# Mutations in a nanobody against a HigA-family antitoxin

The nanobody covered a largely hydrophobic helical surface, with an exposed glutamate and an adjoining glycine–threonine–threonine loop, on a HigA-family addiction module antidote protein from an Acidobacteriota bacterium. All structures and effects were computed by comparing predicted interfaces, and none was measured.

Target: MARLKPIHPGEILREEFMVPLHLNANKLALALHVPAPSIYEIVKEERGISAEMALRLGYVFGTTPDFWLNLQSEFDLRVVRNQKEAKVKNQVRPLEVHG

Starting nanobody: EVQLQASGGGLVQAGGSLRLSCAASRSIFDLNLVGWYRQAPGKQRELVASISNLGKPLYPDSVKGRFAISRDNAENTVYLQMNSLKPEDTAVYYCNTLDFFGRKFWGQGTQVTVSS

Co-folded model of the target and the binder:
């Protein structure tokens, strides 16, 4: 099967929110009440979105916090699948449970 | 998988109004972001409005004050009200959604033509 490209939550923050609204990292950091380096690192896809950051982003942009957390969880899982899924599938078998 | 259908385009005189509809195949509260985009001949597709599953609209400056996005969760539909239309608003208008997994789904476009 073709490998799916992982989509970092920072790409979504940058491309779907900041760019269209003409928000730079400094302006967003002020709105979120966080240090600007935190936003730079997320936007550069070097840092993930924590639960606290997800809450702050939800208030600023009017999304649920779960929106950001689900993006983060999917990114993490996709990275692991791309790196290790074949090995894991070869090592791990379903339990045989009579149900 | 979400299926989107854009409708409501047509020919309108400058200064007029038009309302576009984007109907979703299932409840849009499962959709995090619904966006309206437009593409004029020879130009790149550009955002004109988006709305979150909590109903917060976002607008670029180019349309602020003239366009209004809204949603009707009972009808699984997002609307774009376009007022004070100008010939520059002539384009094919598309709706899309962005799901919890970061995947984008696009609807078919609807033509809006604004005559002078």
């Amino acid at each position: 099967m073709a490998r799916l490209k992982p989509i970092h939550p920072g790409e979504i923050l940058r491309e779907e929110f900041m760019v269209p609204l003409h928000l730079n990292a400094n302006k967003l950091a002020l709105a979120l009440h966080v240090p600007a380096p935190s936003i730079y690192e997320i936007v550069k896809e070097e840092r993930g979105i924590s639960a606290e950051m997800a809450l702050r982003l939800g208030y600023v942009f009017g999304t649920t916090p779960d929106f950001w957390l689900n993006l983060q969880s999917e990114f993490d899982l996709r990275v692991v699948r791309n790196q290790k899924e074949a090995k894991v599938k070869n090592q791990v078998r379903p339990l045989e449970v009579h149900g | 998988e979400v299926q989107l259908q854009a409708s409501g385009g047509g020919l309108v005189q400058a200064g007029g109004s038009l309302r576009l509809s984007c109907a979703a195949s299932r409840s849009i509260f499962d959709l995090n972001l619904v966006g309206w985009y437009r593409q004029a001949p020879g130009k790149q597709r550009e955002l004109v409005a988006s709305i979150s599953n909590l109903g917060k609209p976002l607008y670029p400056d180019s349309v602020k004050g003239r366009f209004a996005i809204s949603r009707d969760n009972a009808e699984n539909t997002v609307y774009l009200q376009m007022n004070s239309l100008k010939p520059e608003d002539t384009a094919v208008y598309y709706c899309n959604t962005l799901d919890f997994f970061g995947r984008k789904f696009w609807g078919q476009g609807t033509q809006v033509t604004v005559s002078s």

Residues are numbered sequentially along each chain, without an antibody numbering scheme. All mutations were in the binder, and each mutant was compared with the reference, the best design up to that point.

Initially, binder CDR2 lay along target V60–T64, while binder L33, L47 and L58 covered target F17, P20 and L21. CDR3 reached target I12, F67, N70, L71 and E74, and binder Y37 and K104 engaged target E16.

## N53D

N53D strengthened the modelled interaction and entered the reference. In CDR2, asparagine had only grazed target T63 and T64. Aspartate hydrogen-bonded to both the backbone and side chain of T64 and packed against T64 and F67. Its carboxylate probably suited these donors well enough to outweigh binder K56 losing contact with target V60 and F61.

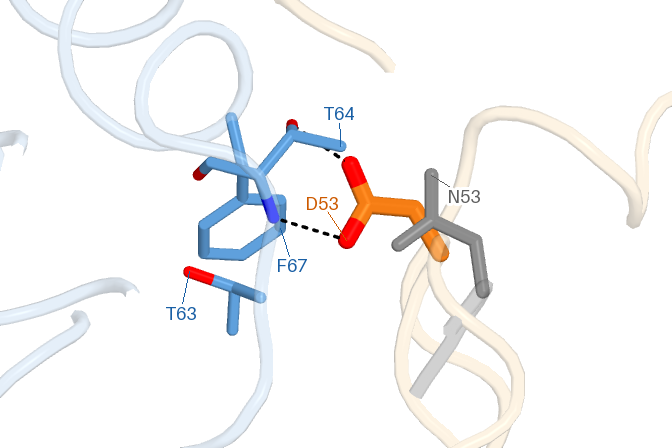
N53D beside target T63, T64 and F67, with the old side chain gray, the new one orange and target residues blue. Throughout, dashed lines are the polar contacts of just the one model drawn; the text follows the consensus of the predictions, so the two can differ.

## L33K

L33K left predicted binding about the same and was not kept. Lysine retained this CDR1 leucine's packing on target E16, F17 and F67 and added a salt bridge to E16. The cost of taking a charge partly out of water may have offset that gain.

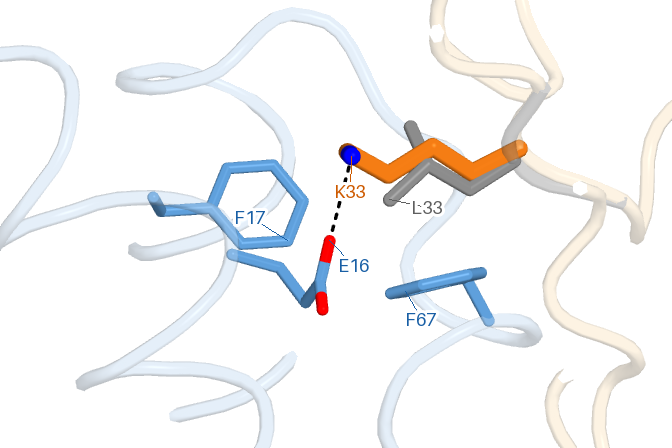
L33K with target E16, F17 and F67.

## L33M

L33M was also computed to be neutral and was set aside. Methionine lost the contact with target E16 but still covered F17 and F67, suggesting that several side chains with a long nonpolar stretch could serve here.

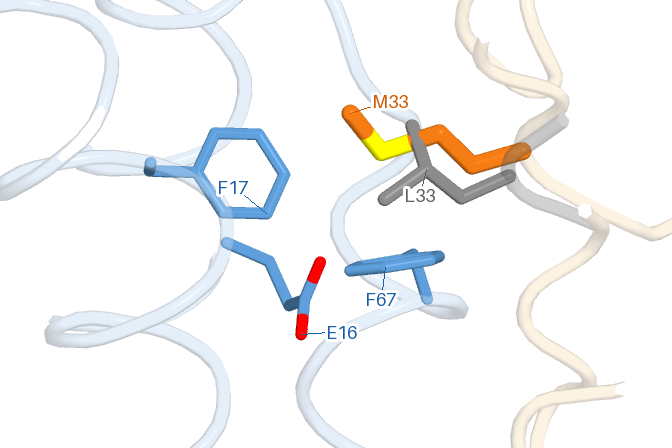
L33M with target E16, F17 and F67.

## P57A

With P57A, the modelled interaction was essentially unchanged, so proline stayed. Neither residue touched the target consistently at this CDR2 position.

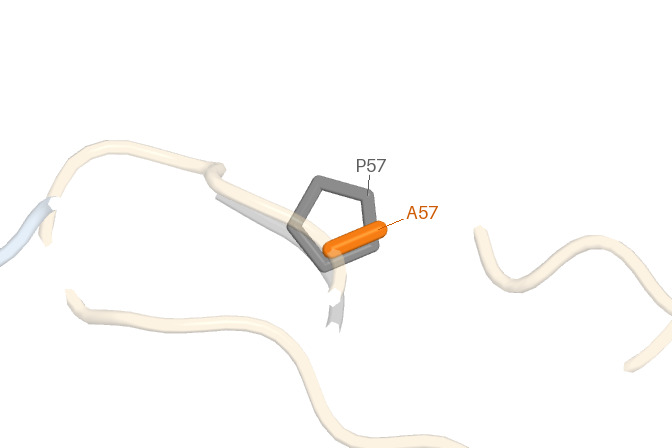
P57A, with no target residue close enough to be drawn.

## L54S and L58Y

Together, L54S and L58Y were predicted to destabilize the complex and were dropped. Serine exchanged leucine's packing along target G62–T64 for a hydrogen bond to the G62 backbone. Tyrosine, also in CDR2, kept target L21 but lost F17, and binder L33 lost target E16 and F67. Reduced packing was a plausible cause, but neither mutation could be singled out.

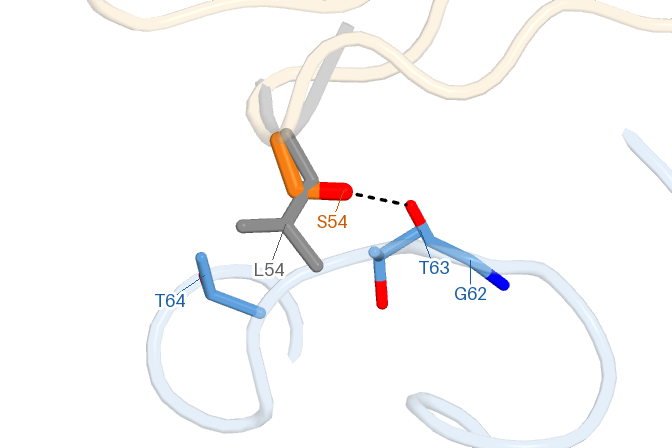
L54S with target G62, T63 and T64.

## S52A

S52A had no clear effect on predicted binding and was not adopted. Alanine still packed on target T63 but lacked serine's hydrogen bond to the G62 backbone. Its CDR2 neighbors may have compensated, since L54 and K56 gained bonds to the backbone of target G62 and V60, respectively.

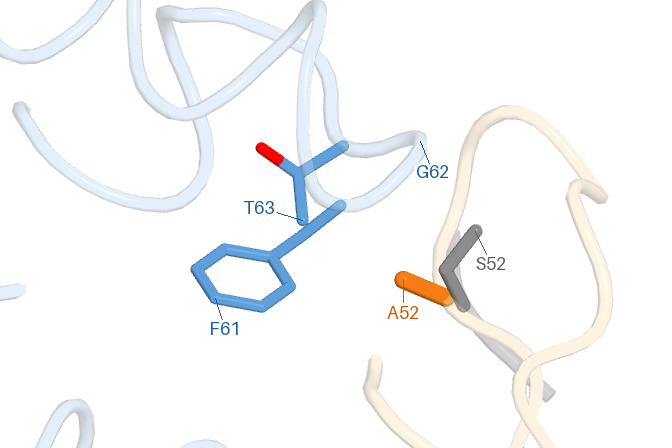
S52A with target F61, G62 and T63.

## D53I

D53I was computed to be highly unfavorable and was discarded. The mutant had no reliable placement on the target, so its contacts could not be assessed. Isoleucine's side chain cannot make aspartate's hydrogen bonds to target T64, which probably contributed.

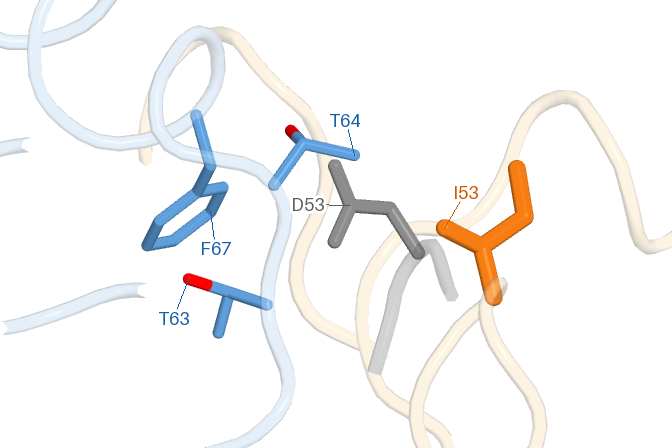
D53I with target T63, T64 and F67.

## L54Q

L54Q was expected neither to help nor to hurt, and leucine remained. Glutamine packed along target G62, T63 and T64 as leucine had, suggesting that reach mattered more here than strict hydrophobicity.

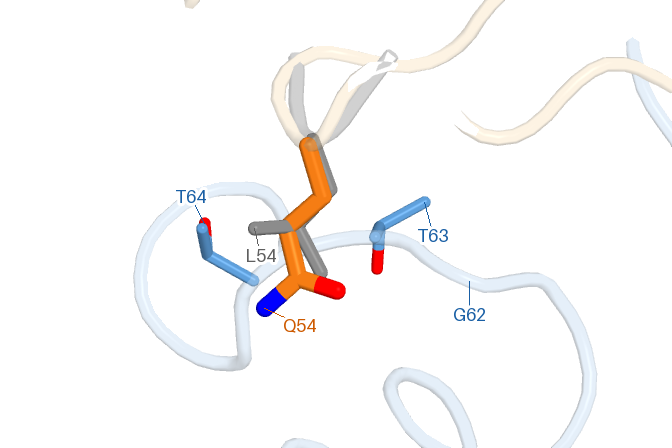
L54Q with target G62, T63 and T64.

## K56S

K56S made little difference to the modelled interaction and was not retained. Serine preserved lysine's packing on target G62 and added a hydrogen bond to its backbone, while binder D53 lost target F67 and binder L33 lost target E16. The positive charge appeared dispensable.

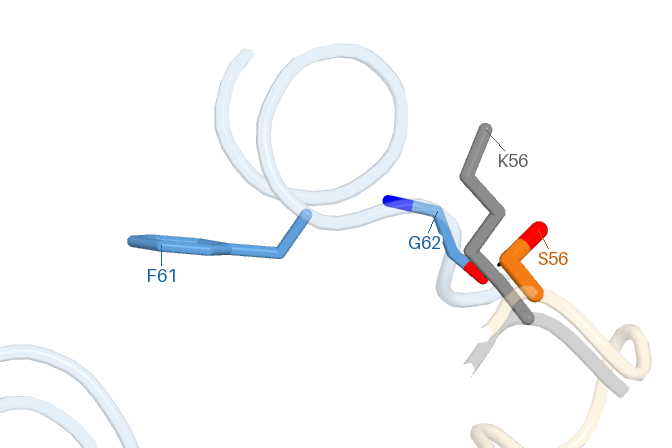
K56S with target F61 and G62.

## D53W

D53W was predicted to destabilize the complex severely and was rejected. No dependable binding arrangement emerged. The bulky indole probably could neither fit beside target T64 nor replace aspartate's hydrogen bonds.

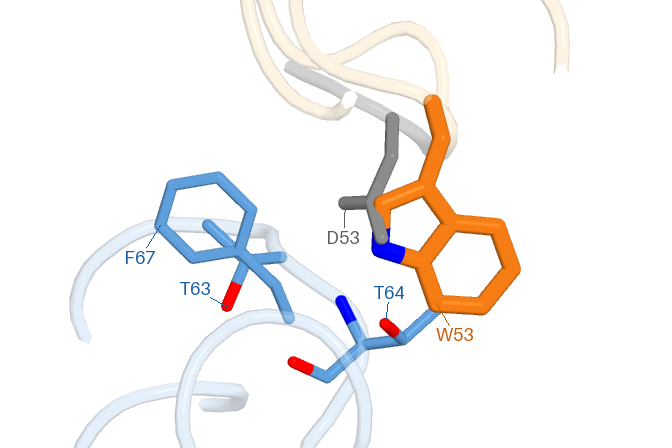
D53W laid onto the earlier design's pose, with target T63, T64 and F67.

## V34T and F100Q

The combination of V34T and F100Q was computed to be favorable, and both joined N53D in the reference. CDR1 position 34 made no stable target contact with either residue. In CDR3, F100 had by this stage rested on target E74. Glutamine instead packed on target F67 and N70, hydrogen-bonded to N70 and formed a main-chain bond with L71. An amide plausibly suited this partly polar edge, but the gain could not be assigned to either mutation alone.

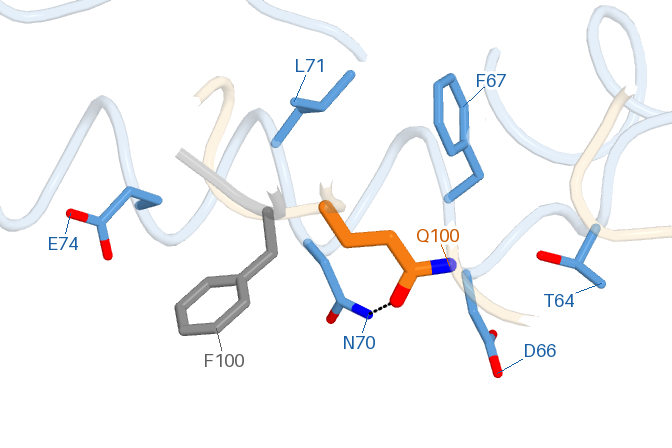
F100Q with target T64, D66, F67, N70, L71 and E74.

## L31F and L54P

L31F with L54P weakened the modelled interaction, and neither was kept. In CDR1, L31 had brushed target F67, whereas phenylalanine found no lasting contact. Proline kept only T64 of the target G62–T64 stretch, and binder D53 lost its hydrogen bonds and packing with T64. Proline's rigid ring may have distorted CDR2, although L31F could also have contributed.

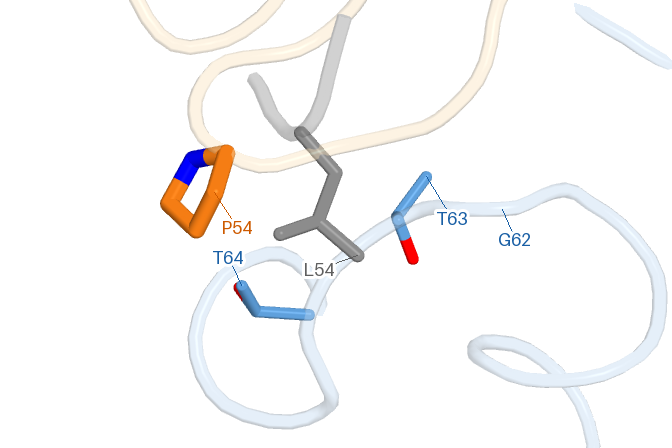
L54P with target G62, T63 and T64.

## D53T

D53T was expected to hurt binding greatly, so aspartate stayed. Threonine retained a hydrogen bond to the target T64 backbone but lost the side-chain bond and the packing, and binder S52 shifted toward target F61. Polarity alone seemed insufficient: like asparagine, isoleucine and tryptophan, threonine lacked the compact carboxylate.

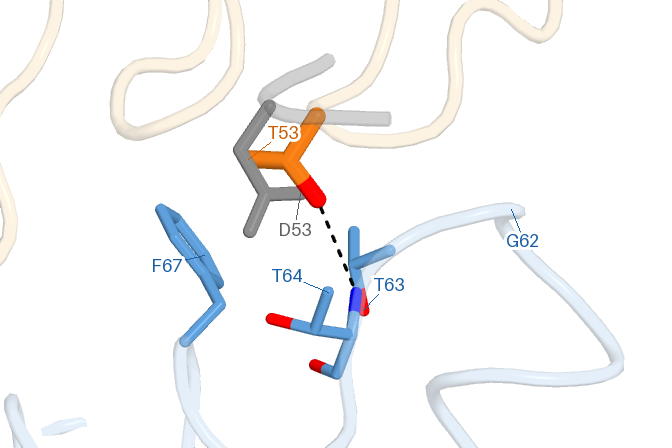
D53T with target G62, T63, T64 and F67.

## N32V

N32V was predicted to stabilize the complex and was added to the reference. The CDR1 asparagine had made no persistent contact, whereas valine packed on target T63 and F67, probably burying nonpolar surface. The wider interface also shifted. Binder L47 gained target L21, and binder L54 formed a main-chain bond with target G62, while binder L33 lost target E16 and F67 and binder Y37 lost its bond to E16.

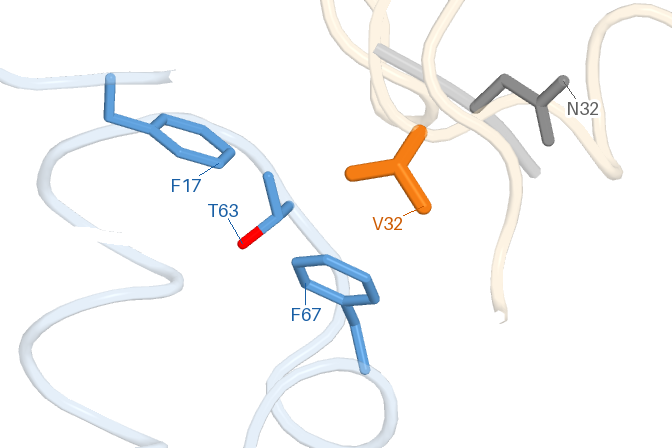
N32V with target F17, T63 and F67, the old binder laid onto the new pose.

## L58V

The modelled interaction got weaker with L58V, which was dropped. Leucine had spanned target L21 and F61, but the shorter valine reached only L21. Binder D53 also lost its bond to the target T64 side chain, so poorer packing may have loosened CDR2 more widely.

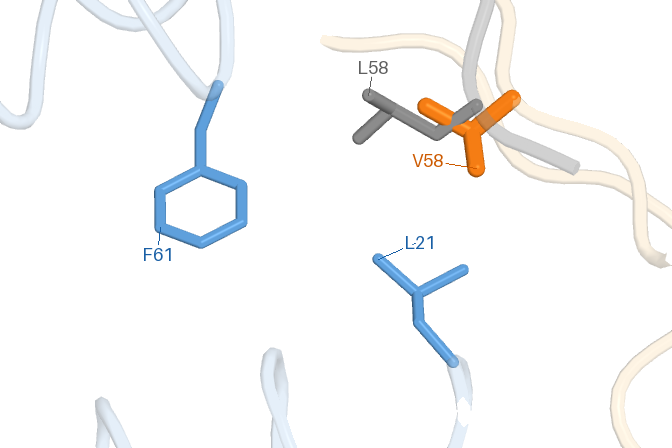
L58V with target L21 and F61.

## L54M

L54M was computed to be about neutral and was not adopted. Methionine reproduced leucine's packing on target G62–T64 and its main-chain bond with G62. As with glutamine, a side chain of sufficient length appeared adequate.

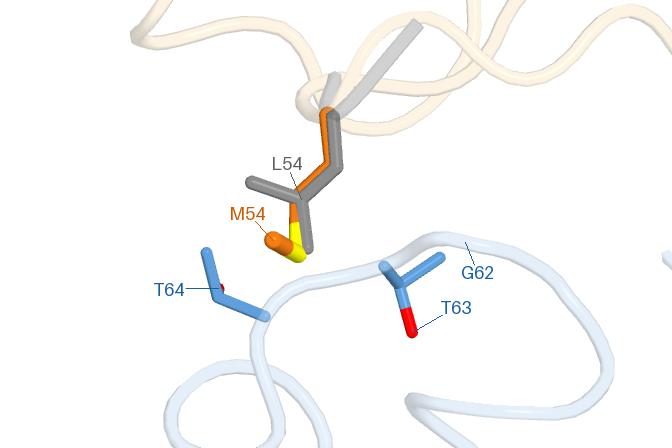
L54M with target G62, T63 and T64.

## Q100F

The reversion Q100F left predicted stability much as it was, and glutamine stayed. In this reference, Q100 only skimmed target F67 and L71, while phenylalanine packed on F67. Glutamine's earlier hydrogen bonds were therefore not a fixed feature. Because N32V was now present, this comparison did not establish which mutation had driven the gain from V34T and F100Q.

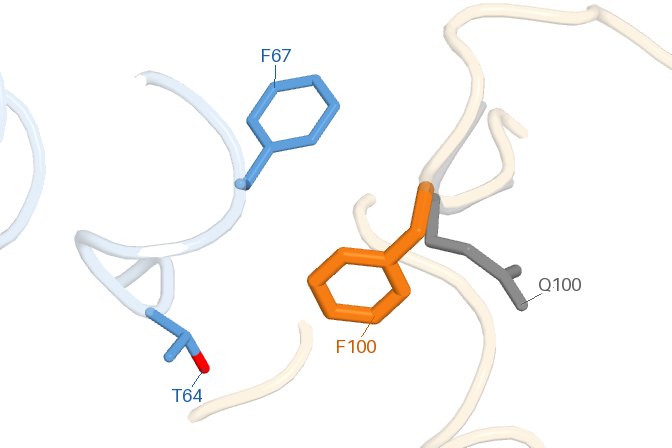
Q100F with target T64 and F67.

## S52V

S52V made the modelled interaction much weaker and was discarded. Valine packed on target G62 and T63 but lost serine's hydrogen bonds to the F61 and G62 backbone. Binder L54 lost its bond to G62, and binder V32 lost target T63. Since alanine had been tolerated in an earlier reference, branched bulk was a likelier cause than the missing hydroxyl alone.

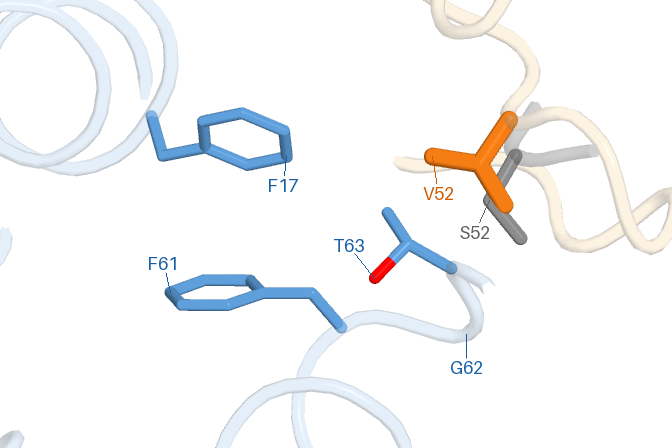
S52V with target F17, F61, G62 and T63.

## The resulting design

The best design carried N32V, V34T, N53D and F100Q. Its interface was modelled with confidence, and its predicted binding was far stronger than that of the starting nanobody.

Final nanobody: EVQLQASGGGLVQAGGSLRLSCAASRSIFDLVLTGWYRQAPGKQRELVASISDLGKPLYPDSVKGRFAISRDNAENTVYLQMNSLKPEDTAVYYCNTLDQFGRKFWGQGTQVTVSS

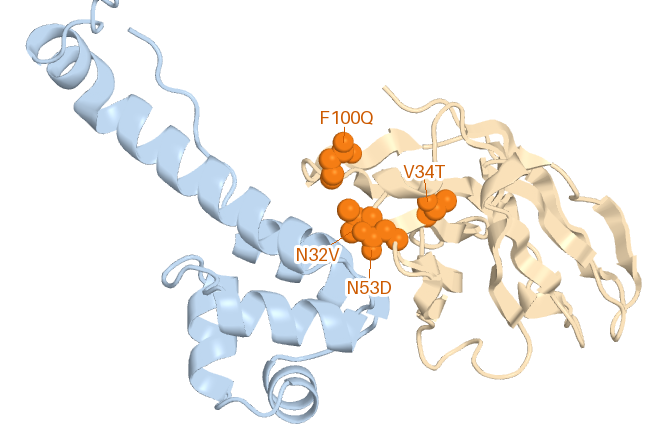
The whole final complex, with the target pale blue, the binder pale orange and side chains that differ from the start as orange spheres.

## What the target wants from a binder

The predictions favored close hydrogen bonding along target F61–T64, flanked by hydrophobic packing. At binder position 53, they preferred aspartate, facing target T64. Position 52 called for a small residue, serine or alanine, and position 54 accepted leucine, methionine or glutamine along the loop. Valine at binder position 32 covered target T63 and F67, and leucine at 58 bridged target L21 and F61.

Binder L47 on target P20 and L21, L98 on target E16 and F17, and the K104 salt bridge to target E16 completed the modelled interface but were never varied. Binder positions 33, 56, 57 and 100 tolerated the single substitutions tried.

The predictions argued most strongly against isoleucine, tryptophan or threonine at binder position 53 and valine at 52, and also against shortening L58 to valine. L54S with L58Y, and L31F with L54P, were disfavored as pairs, with their individual effects unresolved.